# Designing a nanobody against a glycosyl transferase family 28 protein

Our target is a glycosyl transferase family 28 C-terminal domain-containing protein from Rhodobacterales.

Target sequence: MIFLTVGTQLPFDRLVQSVDAWAEANPSVPVFAQVGAVGRQGYTPRHMDFAASLPAQDYDQRCKTARLVIAHAGTGSFIKALSMGTPLLAMPRRAEFGEHRNDHQVATANHFAGRDGISIVSDPTELAPAITRLLATDAVAPILSPYASDALLASIRTVIFDEQ

Starting nanobody, numbered sequentially along the chain: QVQLVESGGGLVQPGGSLRLSCAASGSISSFNRVGWYRQAPGEQRESVASMFASGNISYADSVKGRFTISRDNAKNTVALQMNSLKPEDTAVYYCHAVEGDDYRASEYWGQGTQVTVSS

Folding the sequences together gives this model.
Amino acid sequence: MIFLTVGTQLPFDRLVQSVDAWAEANPSVPVFAQVGAVGRQGYTPRHMDFAASLPAQDYDQRCKTARLVIAHAGTGSFIKALSMGTPLLAMPRRAEFGEHRNDHQVATANHFAGRDGISIVSDPTELAPAITRLLATDAVAPILSPYASDALLASIRTVIFDEQ
Amino acid sequence: QVQLVESGGGLVQPGGSLRLSCAASGSISSFNRVGWYRQAPGEQRESVASMFASGNISYADSVKGRFTISRDNAKNTVALQMNSLKPEDTAVYYCHAVEGDDYRASEYWGQGTQVTVSS
Repeated sequence: MIFLTVGTQLPFDRLVQSVDAWAEANPSVPVFAQVGAVGRQGYTPRHMDFAASLPAQDYDQRCKTARLVIAHAGTGSFIKALSMGTPLLAMPRRAEFGEHRNDHQVATANHFAGRDGISIVSDPTELAPAITRLLATDAVAPILSPYASDALLASIRTVIFDEQ
Repeated sequence: QVQLVESGGGLVQPGGSLRLSCAASGSISSFNRVGWYRQAPGEQRESVASMFASGNISYADSVKGRFTISRDNAKNTVALQMNSLKPEDTAVYYCHAVEGDDYRASEYWGQGTQVTVSS
């Protein structure tokens, strides 16, 4: 199963619509989507099950058991995926599309780019090929050391303190 | 193996109504997704209505407000109530289900039932 998550505060229709289109073409791979808002202003998925928000235990279980997590580029998405060894495909929210006040998620994505198990796309047209490729490669989730590398710890500290 | 059998298709005038039914051999309460697709001549097959394991329902914009999907767990059937039918609703309608665990799922299709909306 794929778990899509966009955080709880804002919709992320560019991401949700693109993953929903992929789910239509790939019905044998179940997708569950945590979407920020649905109804009058948010896109409602048509090919994957969804919820506006999840209890923390359900969120954690879905992150842990997913074959792939697709997420907005929030710090929590990266930390959760790395701590659970689940492959992550992330797309940053952009201010130019009204998705966030600023481009802080682009900077967050840059701190995590290049790590094993982390894939980043900036454009929704890249999502479907990336999902298909990641599933075909036997999604190698690295065994995250309980003692993360110094470079990873430094990246996490930078992102956490910048987001305060 | 899940078997799906549609019924209730036919000829109807514009503005009329039809009710499609899909009988399943597997328990519909265990499906990841169950719903209806349609295909008009020369067109690609399109999703019309979906019901998910959570109970969430989604409709194509072209049918929202006119079509209603429902299920009857006791009869193990999924229905599509089609109201205010238009000529552009003319198509073969297919029952579709996705069933399996979180790791692997299979899709199943019915044989289809013809719906024709014509004066």

Every structure and outcome here is a computed prediction about the interface, not a measurement.

## CDR2 and the neighbouring loops

We begin with N56L. The binder's Asn56, in CDR2, hydrogen-bonds to target Asp49 and to the backbone of target Phe50, and also rests against Phe50. The mutation is predicted to weaken binding sharply, and the model can no longer place the nanobody reliably. Leucine is about the size of asparagine but has no side-chain amide, so the lost hydrogen bonds are the likely cause.

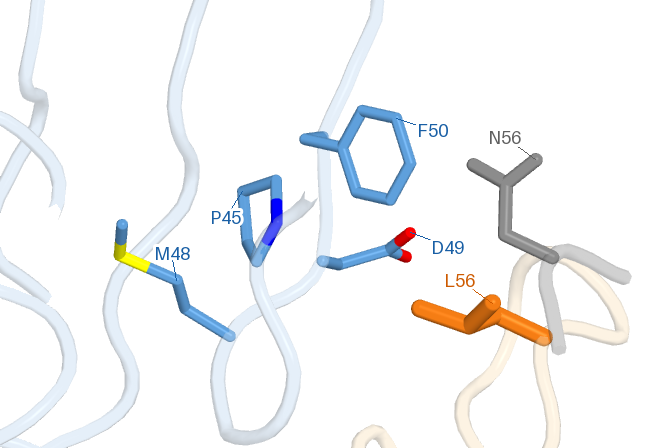
N56L beside target Met48, Asp49 and Phe50, with the old side chain gray, the new one orange and target residues blue. Dashes in these pictures mark polar contacts in a single prediction; the text follows the consensus of the predictions, so the two can differ.

Round two is R33L/A53N/Y59R. Binder Arg33 lies against target His47 and hydrogen-bonds to its backbone, while Ala53 and Tyr59 only graze target Asp49 and Arg46, respectively. By the model, this variant is far less likely to bind, and no dependable complex emerges. Losing the arginine's bond may matter, but we cannot separate the three changes.

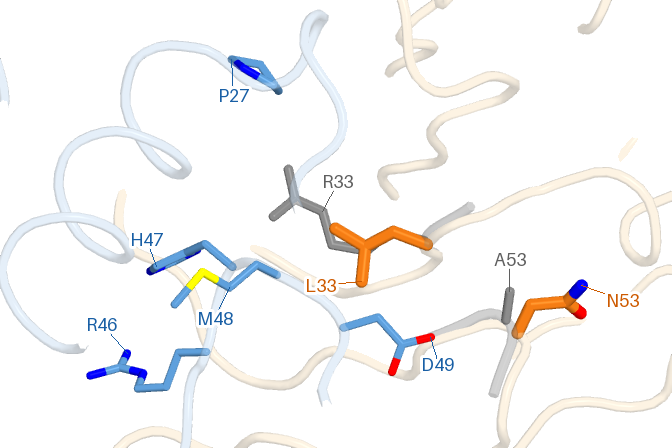
R33L and A53N, overlaid on the earlier pose, near target Arg46, His47 and Asp49.

Next comes F52L/S54H/Y59F. Binder Phe52 lies along the target from Arg46 to Phe50, Ser54 bonds to target Asp49 through backbone and side chain, and Tyr59 skims target Arg46. Predicted binding falls steeply, leaving no clear bound arrangement. Perhaps leucine cannot cover what the flat ring covers, though the other mutations may contribute.

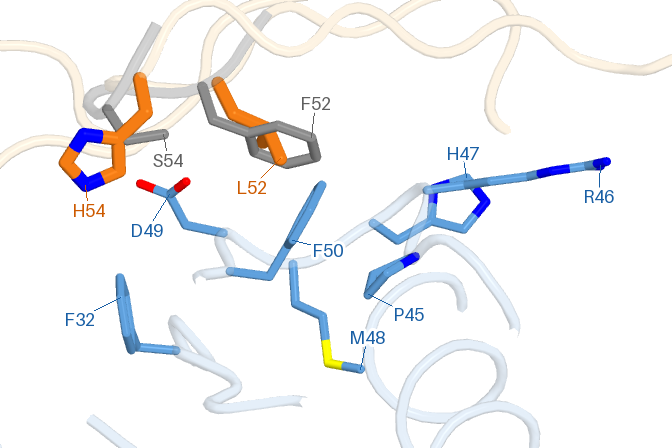
F52L and S54H with target Phe32 and the stretch from Pro45 to Phe50.

In round four, F52N/D101L/E107D replaces the same ring and two CDR3 residues: Asp101, which brushes target Pro30, and Glu107, which leans on target Pro27. The model finds binding much less likely and offers no trustworthy placement. A small polar asparagine is plausibly a poor substitute for phenylalanine, but it is not tested alone.

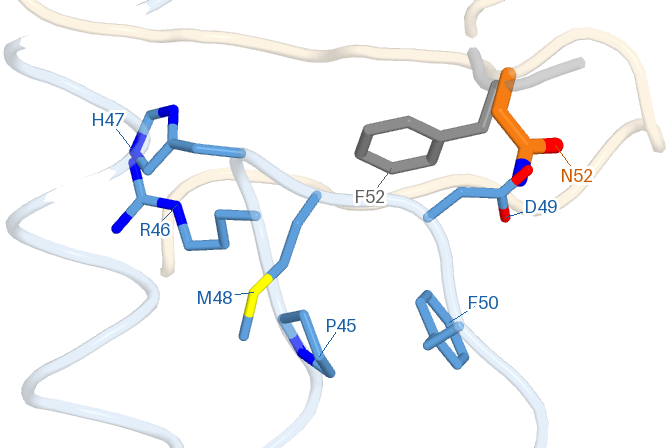
F52N, superimposed on the earlier pose, beside target Pro45 through Phe50.

Now take R33L/S54R/Y103H. Binder Arg33 and Ser54 bond to target His47 and Asp49, respectively, whereas Tyr103 has no consistent partner. The set is predicted to weaken binding greatly. You might expect an arginine at 54 to pair with the target's aspartate, but without a reliable structure we cannot tell what it does.

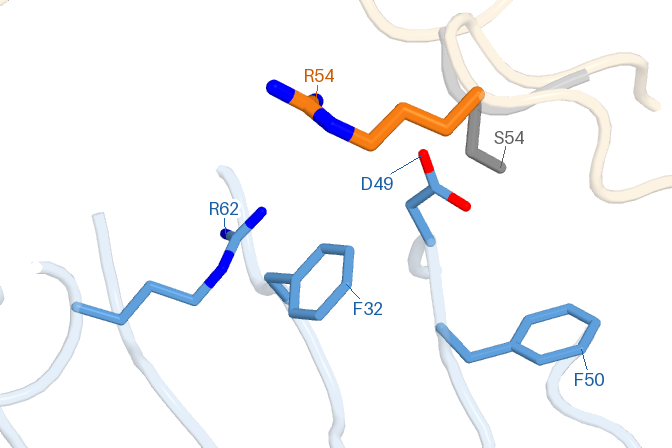
S54R, laid over the earlier pose, near target Phe32, Asp49 and Arg62.

Round six, F52Y/S54Q/Y59R, stays within CDR2, changing the ring, the serine bonded to target Asp49 and the tyrosine near target Arg46. Modelled binding is again far weaker, with no settled complex. The side chains at 52 and 54 both grow, so crowding is one possibility, though no single mutation can be blamed.

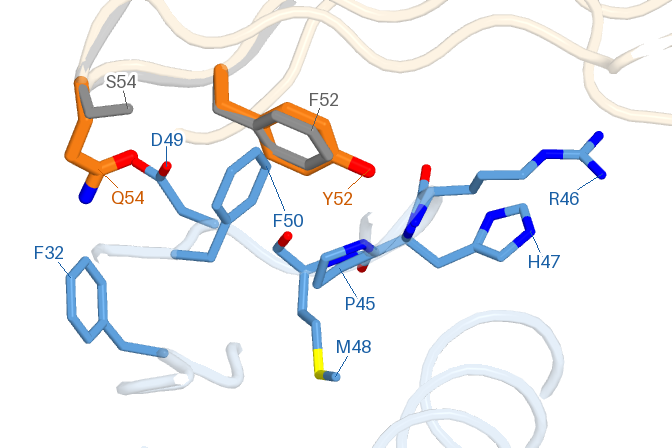
F52Y and S54Q, overlaid on the earlier pose, with target Phe32 and Pro45 through Phe50.

R33H/F52S/D102W touches all three loops. Besides the familiar Arg33 and Phe52, it replaces binder Asp102, which sits against target Met1 and bonds to it backbone to backbone. By the model, the variant is much less likely to bind, and its position is uncertain. Serine may leave a gap, or tryptophan may be too bulky.

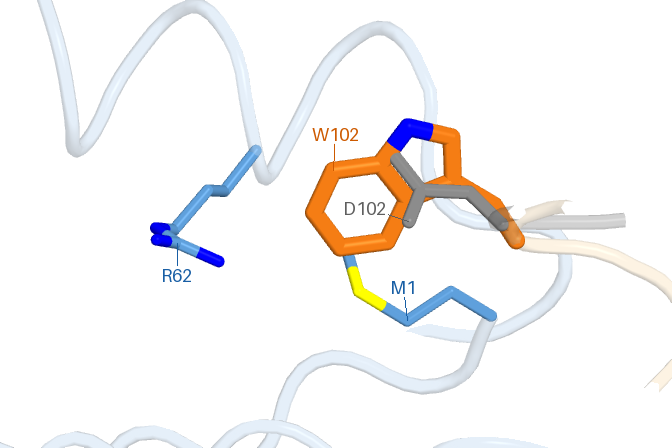
D102W, superimposed on the earlier pose, with target Met1 and Arg62.

Round eight is N56M, replacing the binder asparagine that bonds to target Asp49 and Phe50 with flexible methionine. This is predicted to weaken binding severely, and no credible placement results. Two nonpolar replacements now agree, which suggests that this site needs the amide's hydrogen bonds. The starting nanobody is still the current lead.

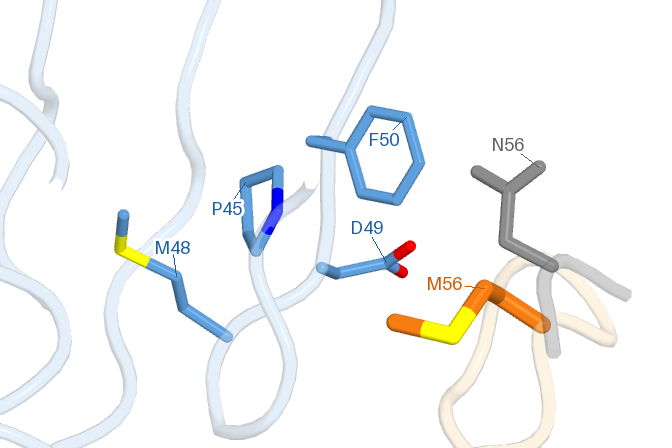
N56M beside target Pro45, Met48, Asp49 and Phe50.

## CDR3 beside target Pro27 to Pro30

Round nine is A105Y. Binder Ala105 touches target Ser28, and their backbones share a hydrogen bond. The mutation is predicted to strengthen binding, so this variant becomes the current lead. Tyr105 reaches target Met1 and Pro30 and bonds to the Met1 backbone.

Notice that the whole nanobody shifts. Its Asn32 now meets target Pro30, its Ser58 bonds to the backbone of target Arg46, and its Asp61 forms a salt bridge with that arginine. Meanwhile, binder Arg33 lets go of target His47, and binder Ser47 loses its backbone bond to Arg46. The gain may therefore owe as much to repositioning as to the ring.

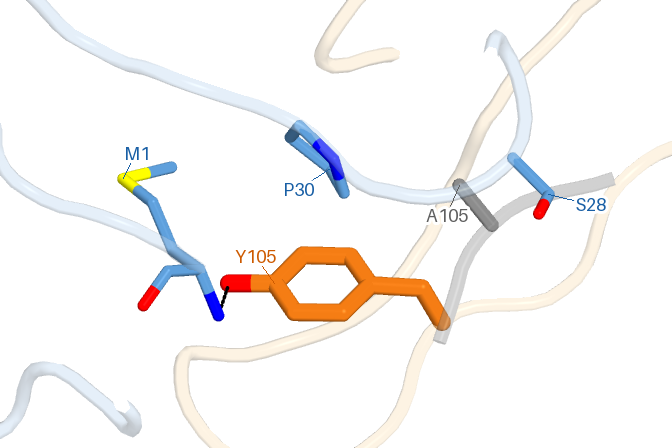
A105Y with target Met1, Ser28 and Pro30.

On that background comes E107L, where binder Glu107 now rests against target Ser28. The model makes this variant far less likely to bind. Leucine still touches Ser28, so the contacts do not explain the drop. A polar or acidic side chain may simply suit these surroundings better.

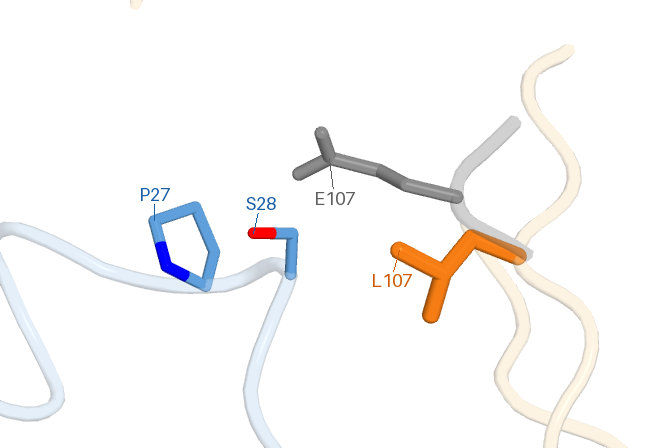
E107L next to target Pro27 and Ser28.

## CDR1 and CDR2 around target Asp49

Round eleven is F52L alone. In the current lead, Phe52 covers target His47, Met48 and Asp49. Predicted binding weakens drastically, and the nanobody has no dependable position. This time we can assign the loss to position 52, where being hydrophobic is apparently not enough.

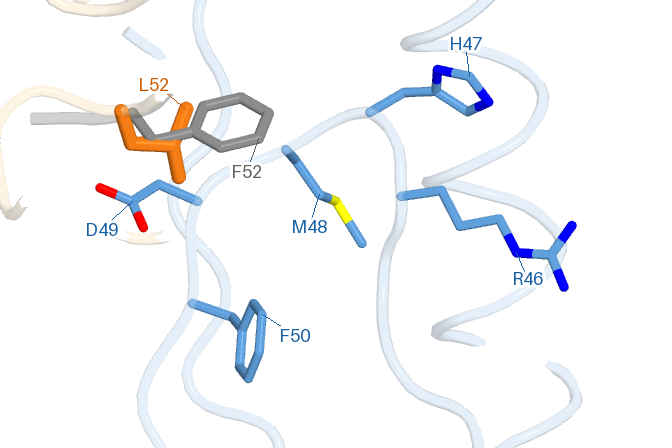
F52L, overlaid on the earlier pose, along target Arg46 through Phe50.

What about F52I, which offers those same target residues a differently branched side chain? It too is predicted to weaken binding greatly, with no well-defined complex. Taken with leucine, this suggests that a flat aromatic face fits this stretch better than a branched aliphatic group.

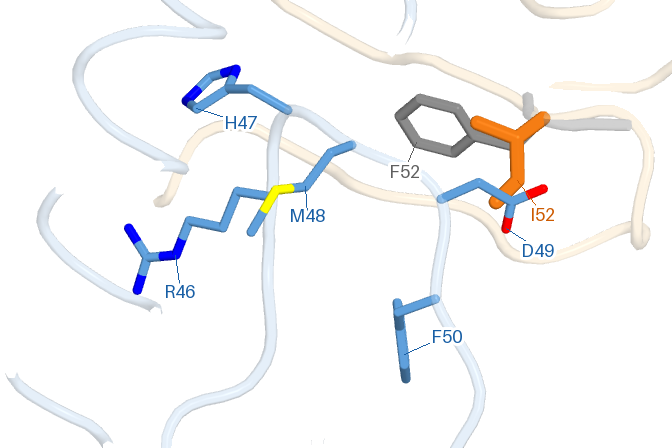
F52I, laid over the earlier pose, along target Arg46 through Phe50.

Round thirteen, N32Y, changes the CDR1 asparagine that touches target Pro30. By the model, the variant is more likely to bind, and N32Y joins A105Y in the current lead. Tyr32 keeps the Pro30 contact, extends to target Val31 and Asp49, and hydrogen-bonds to the backbones of both. Binder Tyr105 also picks up target Val29. Tyrosine probably suits position 32 because its ring supplies packing surface while carrying a hydroxyl out to backbone groups beyond asparagine's reach.

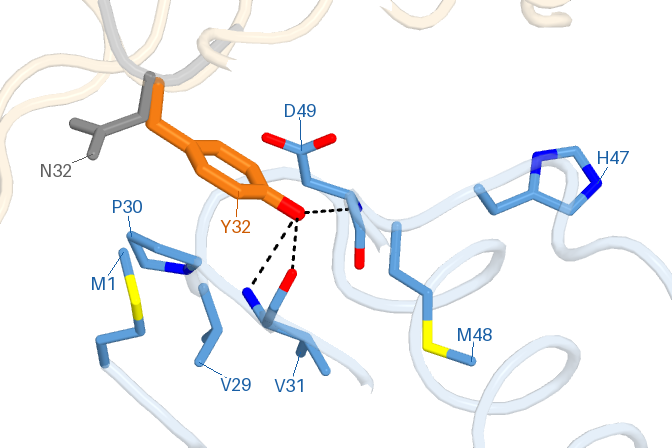
N32Y among target Pro30, Val31, Met48 and Asp49.

## Across CDR2 and CDR3

Now consider S54H/Y105K/E107D. Binder Ser54 hydrogen-bonds to target Asp49, Tyr105 lies across target Ser28, Val29 and Pro30, and Glu107 touches Ser28. The combination is predicted to strengthen binding, and all three mutations enter the current lead.

His54 keeps the backbone bond to Asp49 and settles against target Phe32 and Ala51, while the backbone of binder Ala53 gains a bond to Asp49. Asp107 stays on Ser28, but Lys105 has no lasting partner, and binder Asp102 loses its bonds to target Met1 and Thr65. A better CDR2 fit plausibly outweighs the CDR3 losses, although no variant isolates the cause. Recall that S54H and E107D each appeared in an earlier losing set: a combination's fate need not be that of its members.

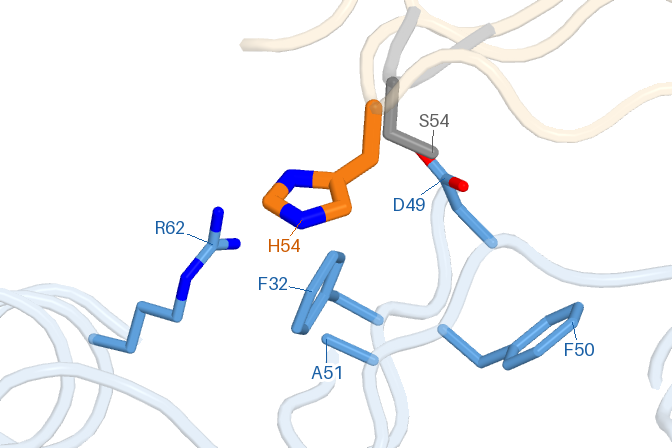
S54H with target Phe32, Asp49 and Ala51.

Round fifteen is V98D/Y103G/D107P. Binder Val98 sits against target Ser28 and Pro30, Tyr103 now meets target Arg67, and Asp107 touches Ser28. Modelled binding weakens, so the current lead stays.

Asp98 and Pro107 make only glancing contact, and binder His96 leaves target Pro27. There are gains: Gly103 bonds to Ser28 backbone to backbone, binder Tyr32 reaches target Met1, and binder Asp102 bonds to the Met1 backbone and touches Arg67. These apparently fail to repay the lost packing, though we cannot divide the cost among the mutations.

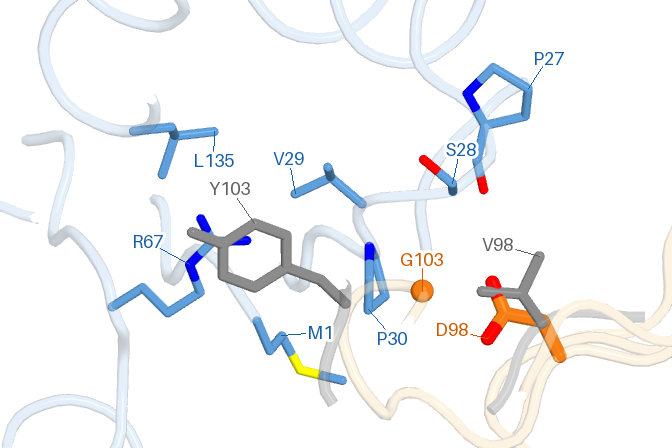
V98D and Y103G near target Pro27, Ser28, Pro30 and Arg67.

Next, F52Y adds a hydroxyl to the binder ring covering target His47, Met48 and Asp49. The model finds this variant less likely to bind, a milder setback than with leucine or isoleucine. Tyr52 keeps that packing and bonds to the backbones of His47 and Met48, while binder Arg33 gains bonds to the backbones of target Pro27 and His47. The contacts thus do not account for the loss. One possibility is that stripping water from the hydroxyl costs more than its bonds return.

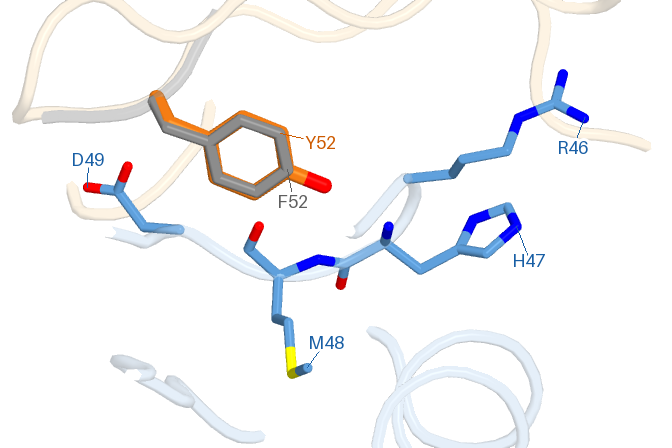
F52Y beside target Arg46, His47, Met48 and Asp49.

Round seventeen is H54Q. Binder His54 touches target Phe32 and Ala51, and its backbone bonds to target Asp49. Predicted binding is essentially unchanged, and the current lead keeps histidine. Gln54 retains the backbone bond and the Phe32 contact, and leans on Asp49 in place of Ala51, so a ring seems unnecessary here.

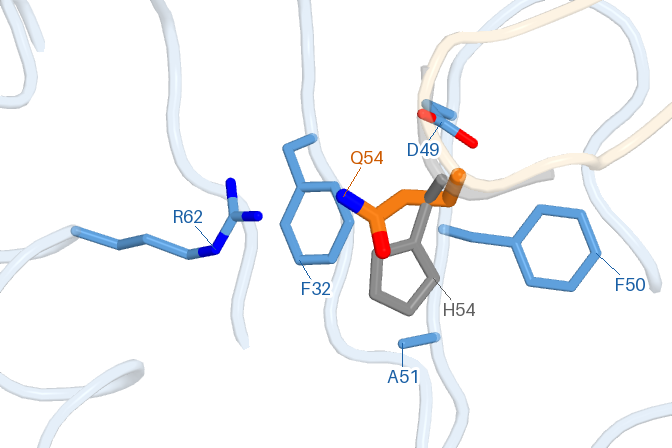
H54Q with target Phe32, Asp49 and Ala51.

## The interface as a whole

The best design comes from round fourteen and carries N32Y/S54H/A105K/E107D relative to the start. By the model, it is far more likely to bind than the starting nanobody.

Final sequence: QVQLVESGGGLVQPGGSLRLSCAASGSISSFYRVGWYRQAPGEQRESVASMFAHGNISYADSVKGRFTISRDNAKNTVALQMNSLKPEDTAVYYCHAVEGDDYRKSDYWGQGTQVTVSS

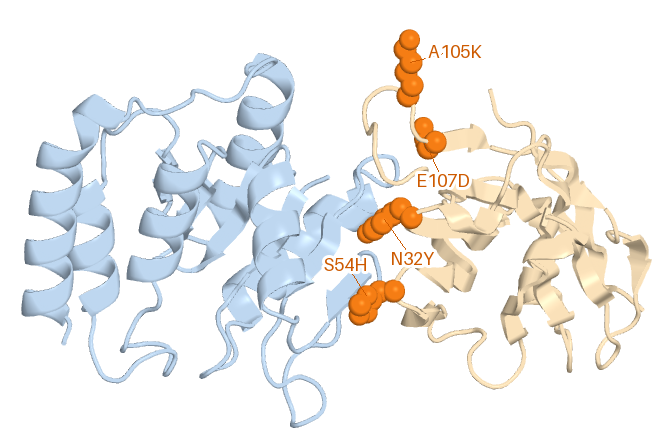
The final complex, with the target pale blue, the binder pale orange and side chains that differ from the start as orange spheres.

So what does this target want? The predictions favor a binder that grips target Arg46 through Ala51 together with the nearby Pro30 to Phe32, often by hydrogen-bonding to backbone. On the binder, that means tyrosine at 32 to bridge the two segments, phenylalanine at 52 for flat packing, and asparagine at 56 for polar bonds. At 54, histidine and glutamine both reach target Phe32 and serve about equally.

Around that core, binder Ser58, Tyr59 and Asp61 hold target Arg46, while His96, Val98, Tyr103 and Asp107 supply the CDR3 contacts, though most of these are never tested singly. An acidic residue is favored at 107. Tyrosine at 105 helps in one setting, but the best design does without it.

The predictions argue against aliphatic residues or an added hydroxyl at 52, nonpolar replacements at 56, leucine at 107, and removing several CDR3 packing side chains at once. They also show that extra hydrogen bonds alone do not guarantee stronger modelled binding.